# Shaping a nanobody against very short patch repair endonuclease

The target, bacterial very short patch repair endonuclease: MERQRRKDTAPEVAVRRVLRTLGRRYRLNPPDLPGSPDVANKGERWAVFVHGCYWHQHPGCRRATVPANNRAWWIAKFEKNRERDARKVADLEALGFEVAVVWECETRSEDLLRERLERWLSSAAPAHAQSSGPRNT

The starting nanobody: QVQLQESGGGLVQAGGSLRLSCAASGSRFSINSMGWYRQAPGKLRELVAAINIDGNTNYADSVKGRFTISRDNAKNTVYLQMNSLKAEDTAVYYCNAYRGMGRHAGDYWGQGTQVTVSS

Folding the sequences together gives this model.
Amino acid sequence: MERQRRKDTAPEVAVRRVLRTLGRRYRLNPPDLPGSPDVANKGERWAVFVHGCYWHQHPGCRRATVPANNRAWWIAKFEKNRERDARKVADLEALGFEVAVVWECETRSEDLLRERLERWLSSAAPAHAQSSGPRNT
Amino acid sequence: QVQLQESGGGLVQAGGSLRLSCAASGSRFSINSMGWYRQAPGKLRELVAAINIDGNTNYADSVKGRFTISRDNAKNTVYLQMNSLKAEDTAVYYCNAYRGMGRHAGDYWGQGTQVTVSS
Repeated sequence: MERQRRKDTAPEVAVRRVLRTLGRRYRLNPPDLPGSPDVANKGERWAVFVHGCYWHQHPGCRRATVPANNRAWWIAKFEKNRERDARKVADLEALGFEVAVVWECETRSEDLLRERLERWLSSAAPAHAQSSGPRNT
Repeated sequence: QVQLQESGGGLVQAGGSLRLSCAASGSRFSINSMGWYRQAPGKLRELVAAINIDGNTNYADSVKGRFTISRDNAKNTVYLQMNSLKAEDTAVYYCNAYRGMGRHAGDYWGQGTQVTVSS
């Protein structure tokens, strides 16, 4: 099936760069997963959404402005978008995926992003990777 | 699984001060953003103040210079210092937190705490 051309935004590129730095493999926009996450790994069962702060209305963010004209309509529109976003996460979790949402403004510090993604992915790792004993002595 | 516990609301005389706090429990990771919204009867819920994990803040114009938001990332707790209170600040104040990593990523809301400013 032909996929629609993707926009490679700076936040999406930053997330992909950090994942590669962490040595993690992924697929872009896998078509067979609910919600069309920006990146996922089906074998390791994790998925990441990269959300623009305006269109997905990042709570409390300066970038999540609401147009003054037709304001009530925009508020309702954005609430529907957030409800859809919540369903996407829930659908993936129901399939046993660990899900992360990364906001565009959270990609400005790649060091902080890397630390957060590394910690999150380590907590989702298979149990055998977490039971290693001391290796020397 | 994230639960928000609010405190600090109440009745206060105009010109007075209150300090709201909200602790988020049930998350092993720092919460991405935390903040306060308010709703007066017959009005839509509106942002009061928010603070992201990196410390960046956002304030409604109506509270700038009077309210201060801060957070303790280690405790997943947000605070709102409310000074020079006015009658128009009377509302139910809701704590909000967004968790982007961990189970049930998304928005979490407190039950709300009443702030009433008497003239």

The site ran from the target's loop at His58 to Arg62, across the strand from Glu98 to Trp103, to the helix bearing Arg116 and Trp120. The binder's CDR3 lay along that strand. Residues are numbered sequentially along each chain, without an antibody scheme.

Nothing here was measured in a lab: every structure and every effect came from computational prediction. Each mutant was compared with its parent, the best design up to then.

## 1. Gly100 and Ala105

We begin in CDR3, with glycine 100 to threonine and alanine 105 to valine. The glycine made a backbone hydrogen bond with target Val101, which the alanine only grazed.

With these mutations, the prediction suggested, the binder might well bind more avidly, and this became the parent. Thr100 added a hydrogen bond to target Val101's backbone, Val105 packed against target Val99 and Val101, and the binder's Gly102 now paired with target Val99. Both new side chains are beta-branched and suit extended backbones, so together they probably steadied the strand pairing.

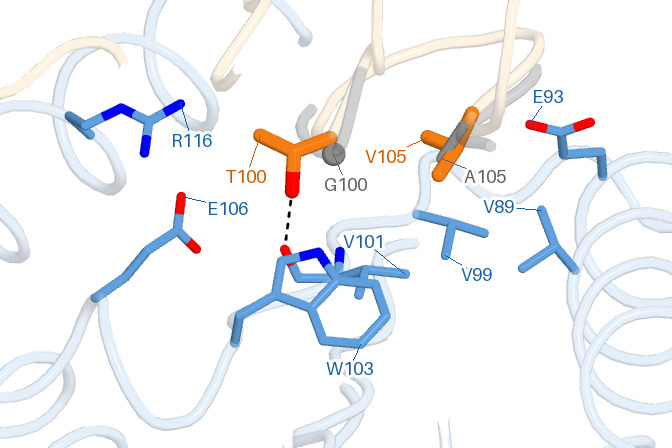
Glycine 100 to threonine and alanine 105 to valine near target Val99 and Val101, with old side chains gray, new ones orange and target residues blue. Throughout, dashed lines are the polar contacts of just the one model drawn; the description keeps to bonds found in a majority of the models.

## 2. Ser33 and Thr100

Next came serine 33 to glutamine, in CDR1, and threonine 100 to phenylalanine. The serine brushed target Pro59; the threonine bonded to target Val101.

In the model, this mutant seemed to bind far less strongly than the parent. No reliable complex emerged. Either larger side chain may have crowded the interface.

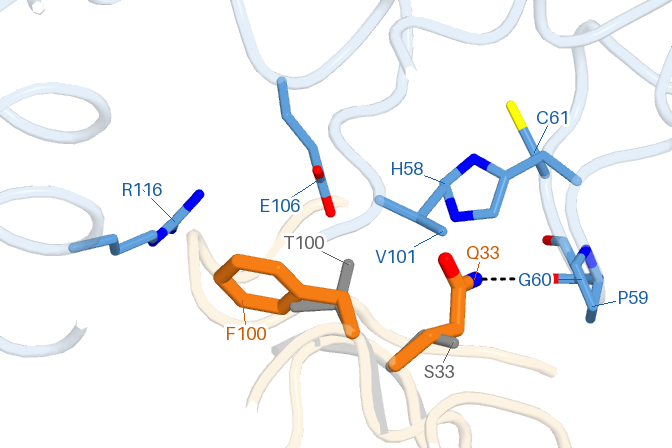
Serine 33 to glutamine and threonine 100 to phenylalanine, with target Pro59 and Val101.

## 3. Met101 and Val105

Here we had methionine 101 to phenylalanine and valine 105 to alanine. The methionine lay against target Ala100, Arg116, Leu117 and Trp120, and the valine against target Val99 and Val101.

Set against the parent, the mutant's predicted binding was inferior. Phe101 kept the same neighbours, while Ala105 lost the valine's packing and its backbone bond to target Glu93. That loss seemed the likelier cause, though the rigid ring could have contributed.

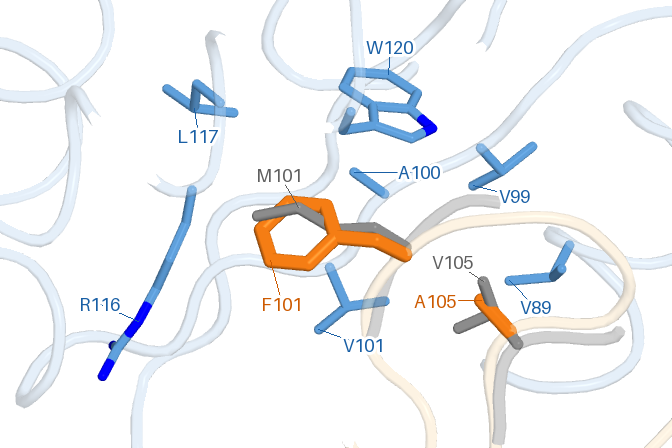
Methionine 101 to phenylalanine and valine 105 to alanine, with target Val99, Val101 and Trp120.

## 4. Tyr98 and Arg103

This CDR3 mutant combined tyrosine 98 to aspartate with arginine 103 to histidine. The tyrosine rested on target Pro59 and Trp103; the arginine formed a salt bridge with target Glu98.

Introducing them was expected to lower binding sharply, and the model found no convincing placement. Putting a charge against nonpolar rings could be costly, as could giving up the salt bridge.

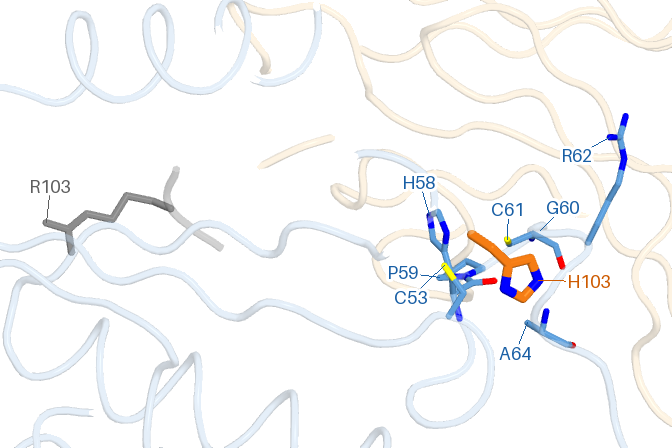
Arginine 103 to histidine, overlaid on the parent's pose, with target His58 through Arg62.

## 5. Asn32 and Tyr98

Now take asparagine 32 to aspartate and tyrosine 98 to methionine. The CDR1 asparagine hydrogen-bonded to target His58 and Glu106, and the tyrosine touched target Pro59 and Trp103.

Computationally, the pair appeared neutral, and the parent stayed. Asp32 kept the histidine bond but put like charge beside target Glu106. Met98 covered both of the tyrosine's partners, suggesting that an aromatic ring was dispensable.

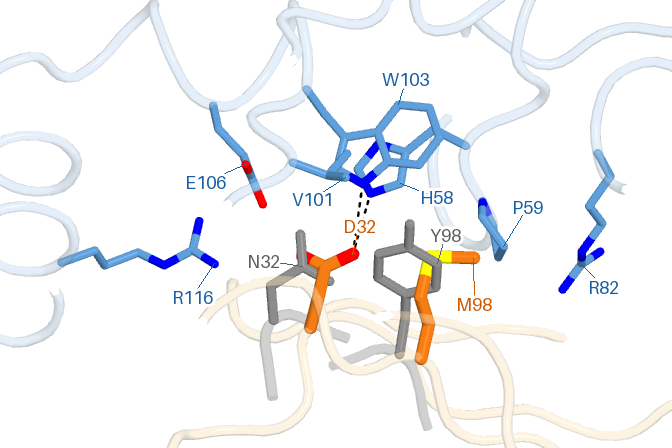
Asparagine 32 to aspartate and tyrosine 98 to methionine, with target His58, Pro59, Trp103 and Glu106.

## 6. Ser30 and Asn58

These mutations were serine 30 to arginine and asparagine 58 to glycine. The serine had no lasting contact. The asparagine, in CDR2, bonded to target Gly60's backbone and leaned on target Arg62.

The modelled binder might well bind just as before, so neither was kept. Arg30 merely skimmed target Arg119, and Gly58 gave up the asparagine's contacts, which apparently were not essential.

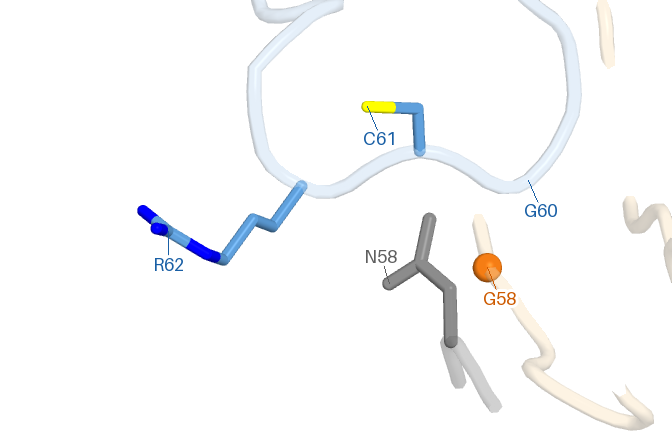
Asparagine 58 to glycine, with target Gly60, Cys61 and Arg62.

## 7. Ser33 and Thr57

Then came serine 33 to valine and threonine 57 to tryptophan. The serine lightly touched target Pro59, and the CDR2 threonine's backbone bonded to target Arg62.

This mutant seemed, by prediction, to bind less strongly than the parent. Yet Val33 packed on target His58, and Trp57 added packing on target Arg62. The binder's Thr100 did lose a hydrogen bond to target Val101, but the contacts gave no clear explanation.

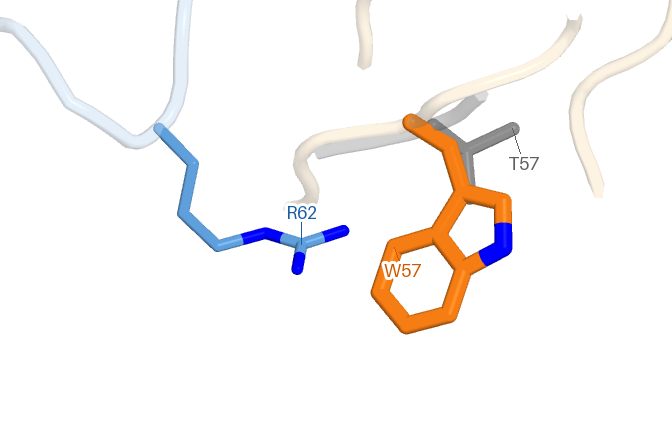
Threonine 57 to tryptophan, beside target Arg62.

## 8. Tyr98 and Thr100

Back in CDR3, we had tyrosine 98 to alanine and threonine 100 to valine. The tyrosine covered target Pro59 and Trp103; the threonine made two hydrogen bonds to target Val101.

Compared with the parent, computed binding was far inferior, with no trustworthy pose. Alanine would presumably leave a gap, and valine lacks threonine's hydroxyl; this mutant alone could not separate the two.

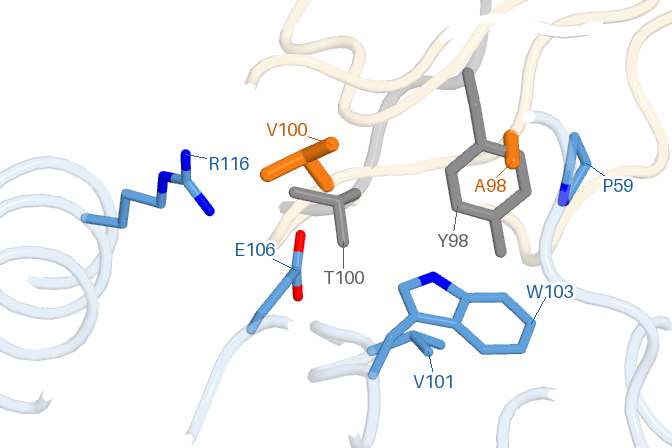
Tyrosine 98 to alanine and threonine 100 to valine, with target Pro59, Val101 and Trp103.

## 9. Ile53 and Thr100

This mutant paired isoleucine 53 to tyrosine with threonine 100 to valine. The CDR2 isoleucine just reached target Arg116, and the threonine held target Val101.

Introducing these was predicted to leave binding intact, and the parent remained. Tyr53 packed on the arginine, while Val100 kept only the backbone pairing. Valine thus seemed tolerable, pointing to Ala98 as the previous mutant's main problem.

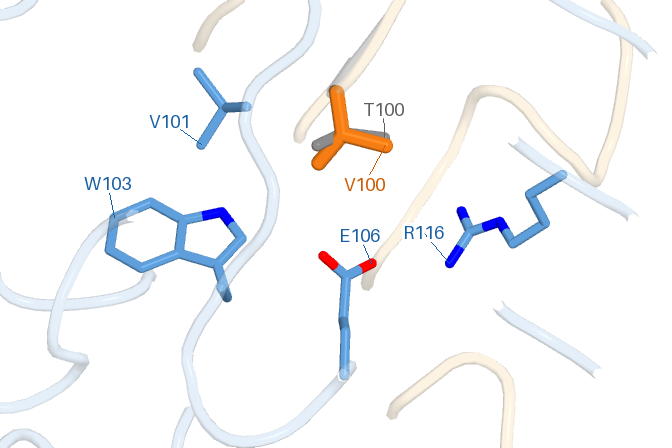
Threonine 100 to valine, with target Val101, Trp103, Glu106 and Arg116.

## 10. Asn58 and Thr100

Here threonine 100 to valine came with asparagine 58 to threonine. The original threonine bonded to target Val101, and the asparagine contacted target Gly60 and Arg62.

These too appeared neutral in the calculation and were left behind. Thr58 preserved the bond to target Gly60, and Val100 again paired with the strand. At binder position 100, branched shape perhaps mattered more than the hydroxyl.

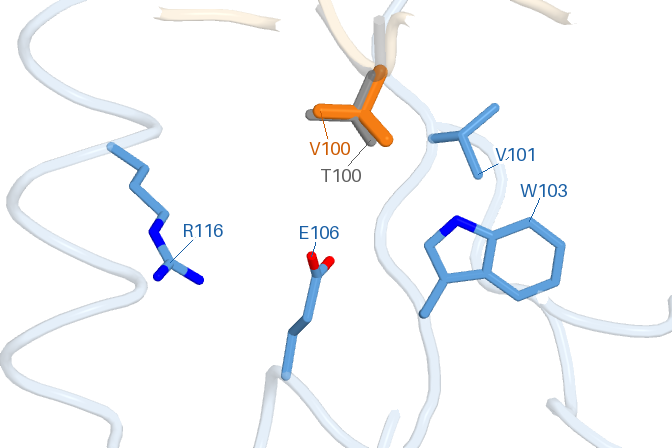
Threonine 100 to valine, shown near target Val101 and Trp103.

## 11. Tyr98 and Val105

Consider tyrosine 98 to isoleucine with valine 105 to alanine. The tyrosine packed on target Pro59 and Trp103, the valine on target Val99 and Val101.

The resulting binder might well bind less avidly, according to the model. Ile98 reached the proline but not the tryptophan, and Ala105 retained only its backbone bond to target Glu93. Both shed nonpolar contact, so either could have been responsible.

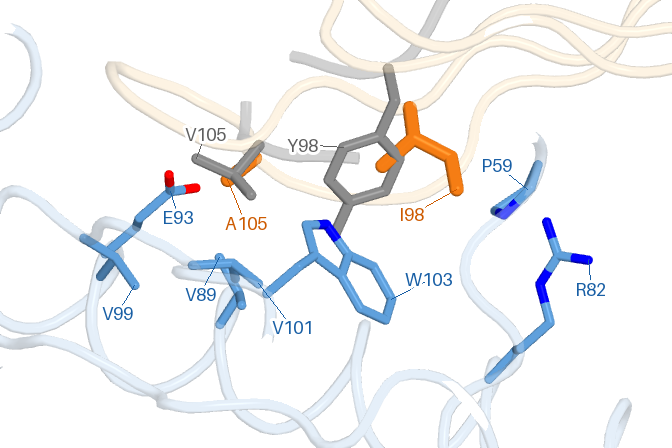
Tyrosine 98 to isoleucine and valine 105 to alanine, with target Pro59, Val99, Val101 and Trp103.

## 12. Asn58 and Gly102

The next pair was asparagine 58 to isoleucine and glycine 102 to alanine. The asparagine bonded to target Gly60, and the CDR3 glycine's backbone paired with target Val99.

Predicted binding seemed weaker than the parent's. Both hydrogen bonds disappeared, as did the one from the binder's His104 backbone to target Glu93. Since glycine at binder position 58 had been tolerated without its bond, Ala102 was the likelier culprit, its methyl perhaps disturbing the strand pairing.

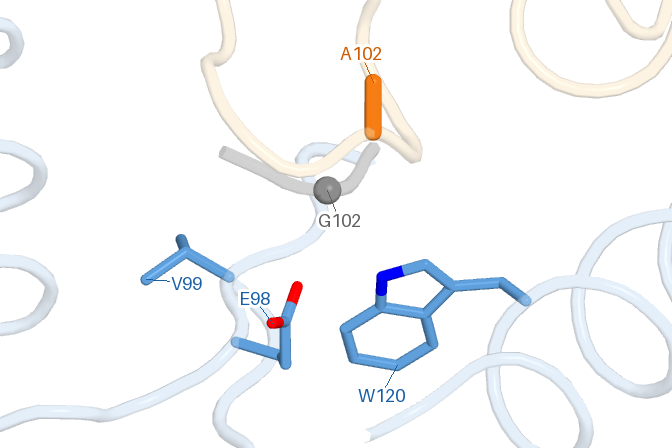
Glycine 102 to alanine, with target Glu98, Val99 and Trp120.

## 13. Gly102 and Arg103

Two neighbours changed here: glycine 102 to proline and arginine 103 to methionine. They had supplied the backbone bond to target Val99 and the salt bridge to target Glu98.

Against the parent, modelled binding proved much poorer, and no dependable complex formed. Proline has no backbone NH and methionine no charge, so both interactions were plausibly lost.

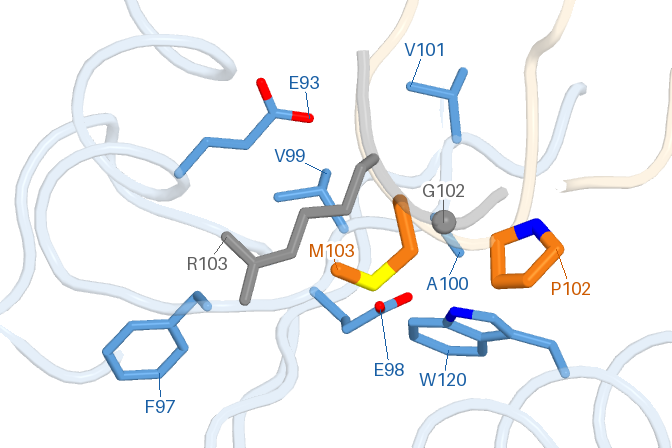
Glycine 102 to proline and arginine 103 to methionine, overlaid on the parent's pose, with target Glu98 and Val99.

## 14. Asn58 and Tyr98

Now we come to asparagine 58 to glutamine and tyrosine 98 to phenylalanine. The asparagine touched target Gly60 and Arg62; the tyrosine, target Pro59 and Trp103.

Introducing them was expected to raise binding, and this became the parent. Gln58 bonded to the backbones of target Gly60 and Ala64, probably thanks to its extra length. Phe98 packed on target Val101 and Trp103. Either or both could have helped.

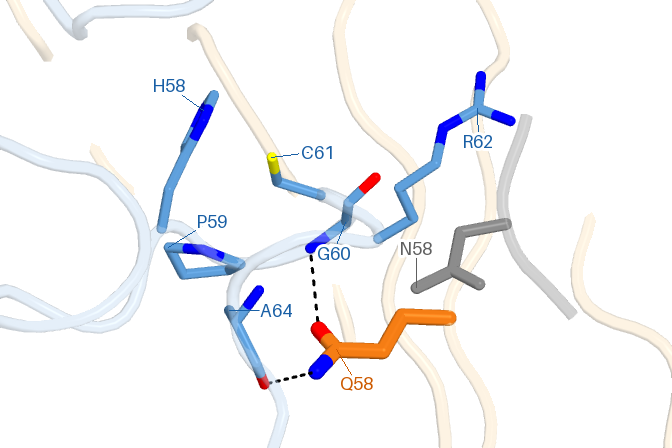
Asparagine 58 to glutamine, with target Gly60, Arg62 and Ala64.

## 15. Asn32 and Gly102

This mutant carried asparagine 32 to threonine and glycine 102 to methionine. The asparagine bridged target His58 and Glu106, and the glycine paired with target Val99.

The mutations appeared to compromise predicted binding severely, leaving no credible pose. Every replacement of binder Gly102 had accompanied a decline, suggesting little room there, although Thr32 may also have sacrificed hydrogen bonds.

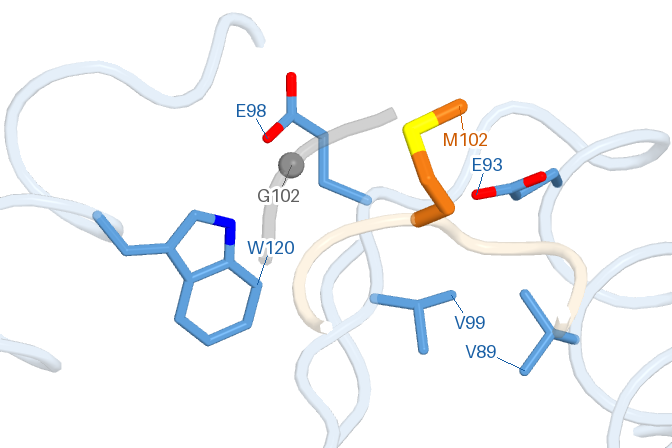
Glycine 102 to methionine, overlaid on the parent's pose, with target Glu98, Val99 and Trp120.

## 16. Asp54 and Phe98

Next were aspartate 54 to leucine and phenylalanine 98 to glutamine. The CDR2 aspartate formed a salt bridge with target Arg116, and the phenylalanine packed on target Val101 and Trp103.

With these, the modelled binder might well bind more avidly, and it became the parent. Leu54 packed on target Cys105, Gln98 both packed against and hydrogen-bonded to target Trp103, and the binder's Ser33 gained bonds to target His58 and Pro59. Together these apparently outweighed losing the aspartate's salt bridge and another, from binder Asp107 to target Arg82.

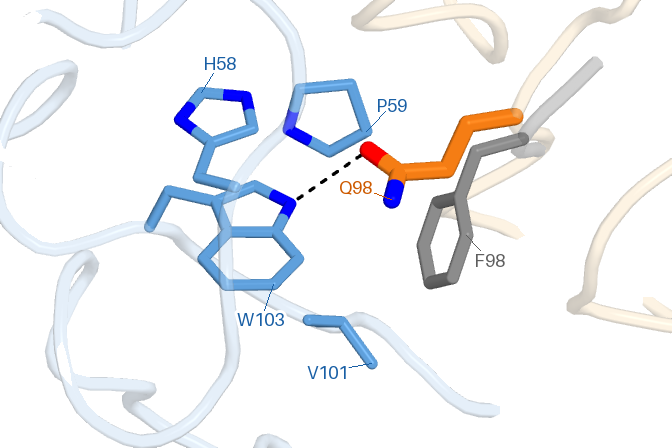
Phenylalanine 98 to glutamine, with target His58, Pro59, Val101 and Trp103.

## 17. Thr100 and Val105

Threonine 100 to glycine and valine 105 to alanine restored two starting residues. The threonine now contacted target Val101 and Arg116; the valine packed on target Val89 and Val99.

This mutant seemed to bind far less strongly than the parent in the prediction. Both positions kept only backbone bonds, and the binder's Gly102 lost its pairing with target Val99. That supported the idea that the branched pair held CDR3 against the strand.

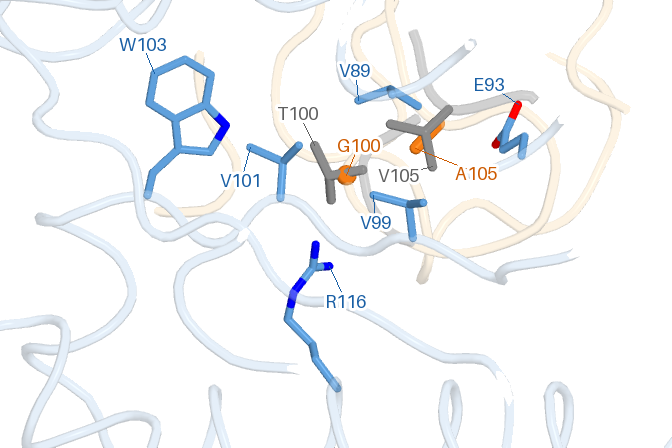
Threonine 100 to glycine and valine 105 to alanine, with target Val89, Val99, Val101 and Arg116.

## What this target wanted

The best design was mutant 16: QVQLQESGGGLVQAGGSLRLSCAASGSRFSINSMGWYRQAPGKLRELVAAINILGNTQYADSVKGRFTISRDNAKNTVYLQMNSLKAEDTAVYYCNAQRTMGRHVGDYWGQGTQVTVSS

It carried Leu54, Gln58, Gln98, Thr100 and Val105. Its interface was modelled with confidence, and its predicted binding far exceeded the starting nanobody's.

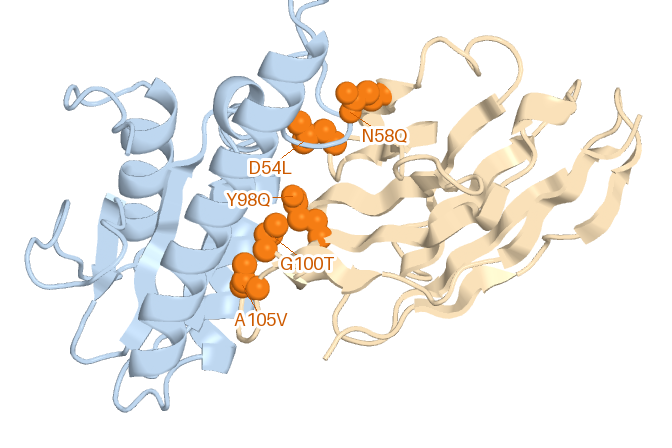
The final complex, target pale blue and binder pale orange, with side chains that differ from the start as orange spheres.

Although the mutations always came in pairs, the predictions consistently favored CDR3 pairing with the target's strand. That meant a small branched residue at binder position 100, glycine at 102, and valine at 105 against target Val89 and Val99. The binder's Met101 filled the nonpolar patch by target Leu117 and Trp120, and its Arg103 matched target Glu98. Binder position 98 did best with enough reach to contact target Trp103, whether aromatic or not.

Around that core, the predictions favored binder Asn32 and Ser33 bonding near target His58, nonpolar Leu54 on target Cys105, and the long amide of Gln58 reaching the target loop's backbone. They argued against enlarging binder residues 33 or 102, placing phenylalanine at 100 or alanine or aspartate at 98, replacing Arg103, and trimming Val105 to alanine.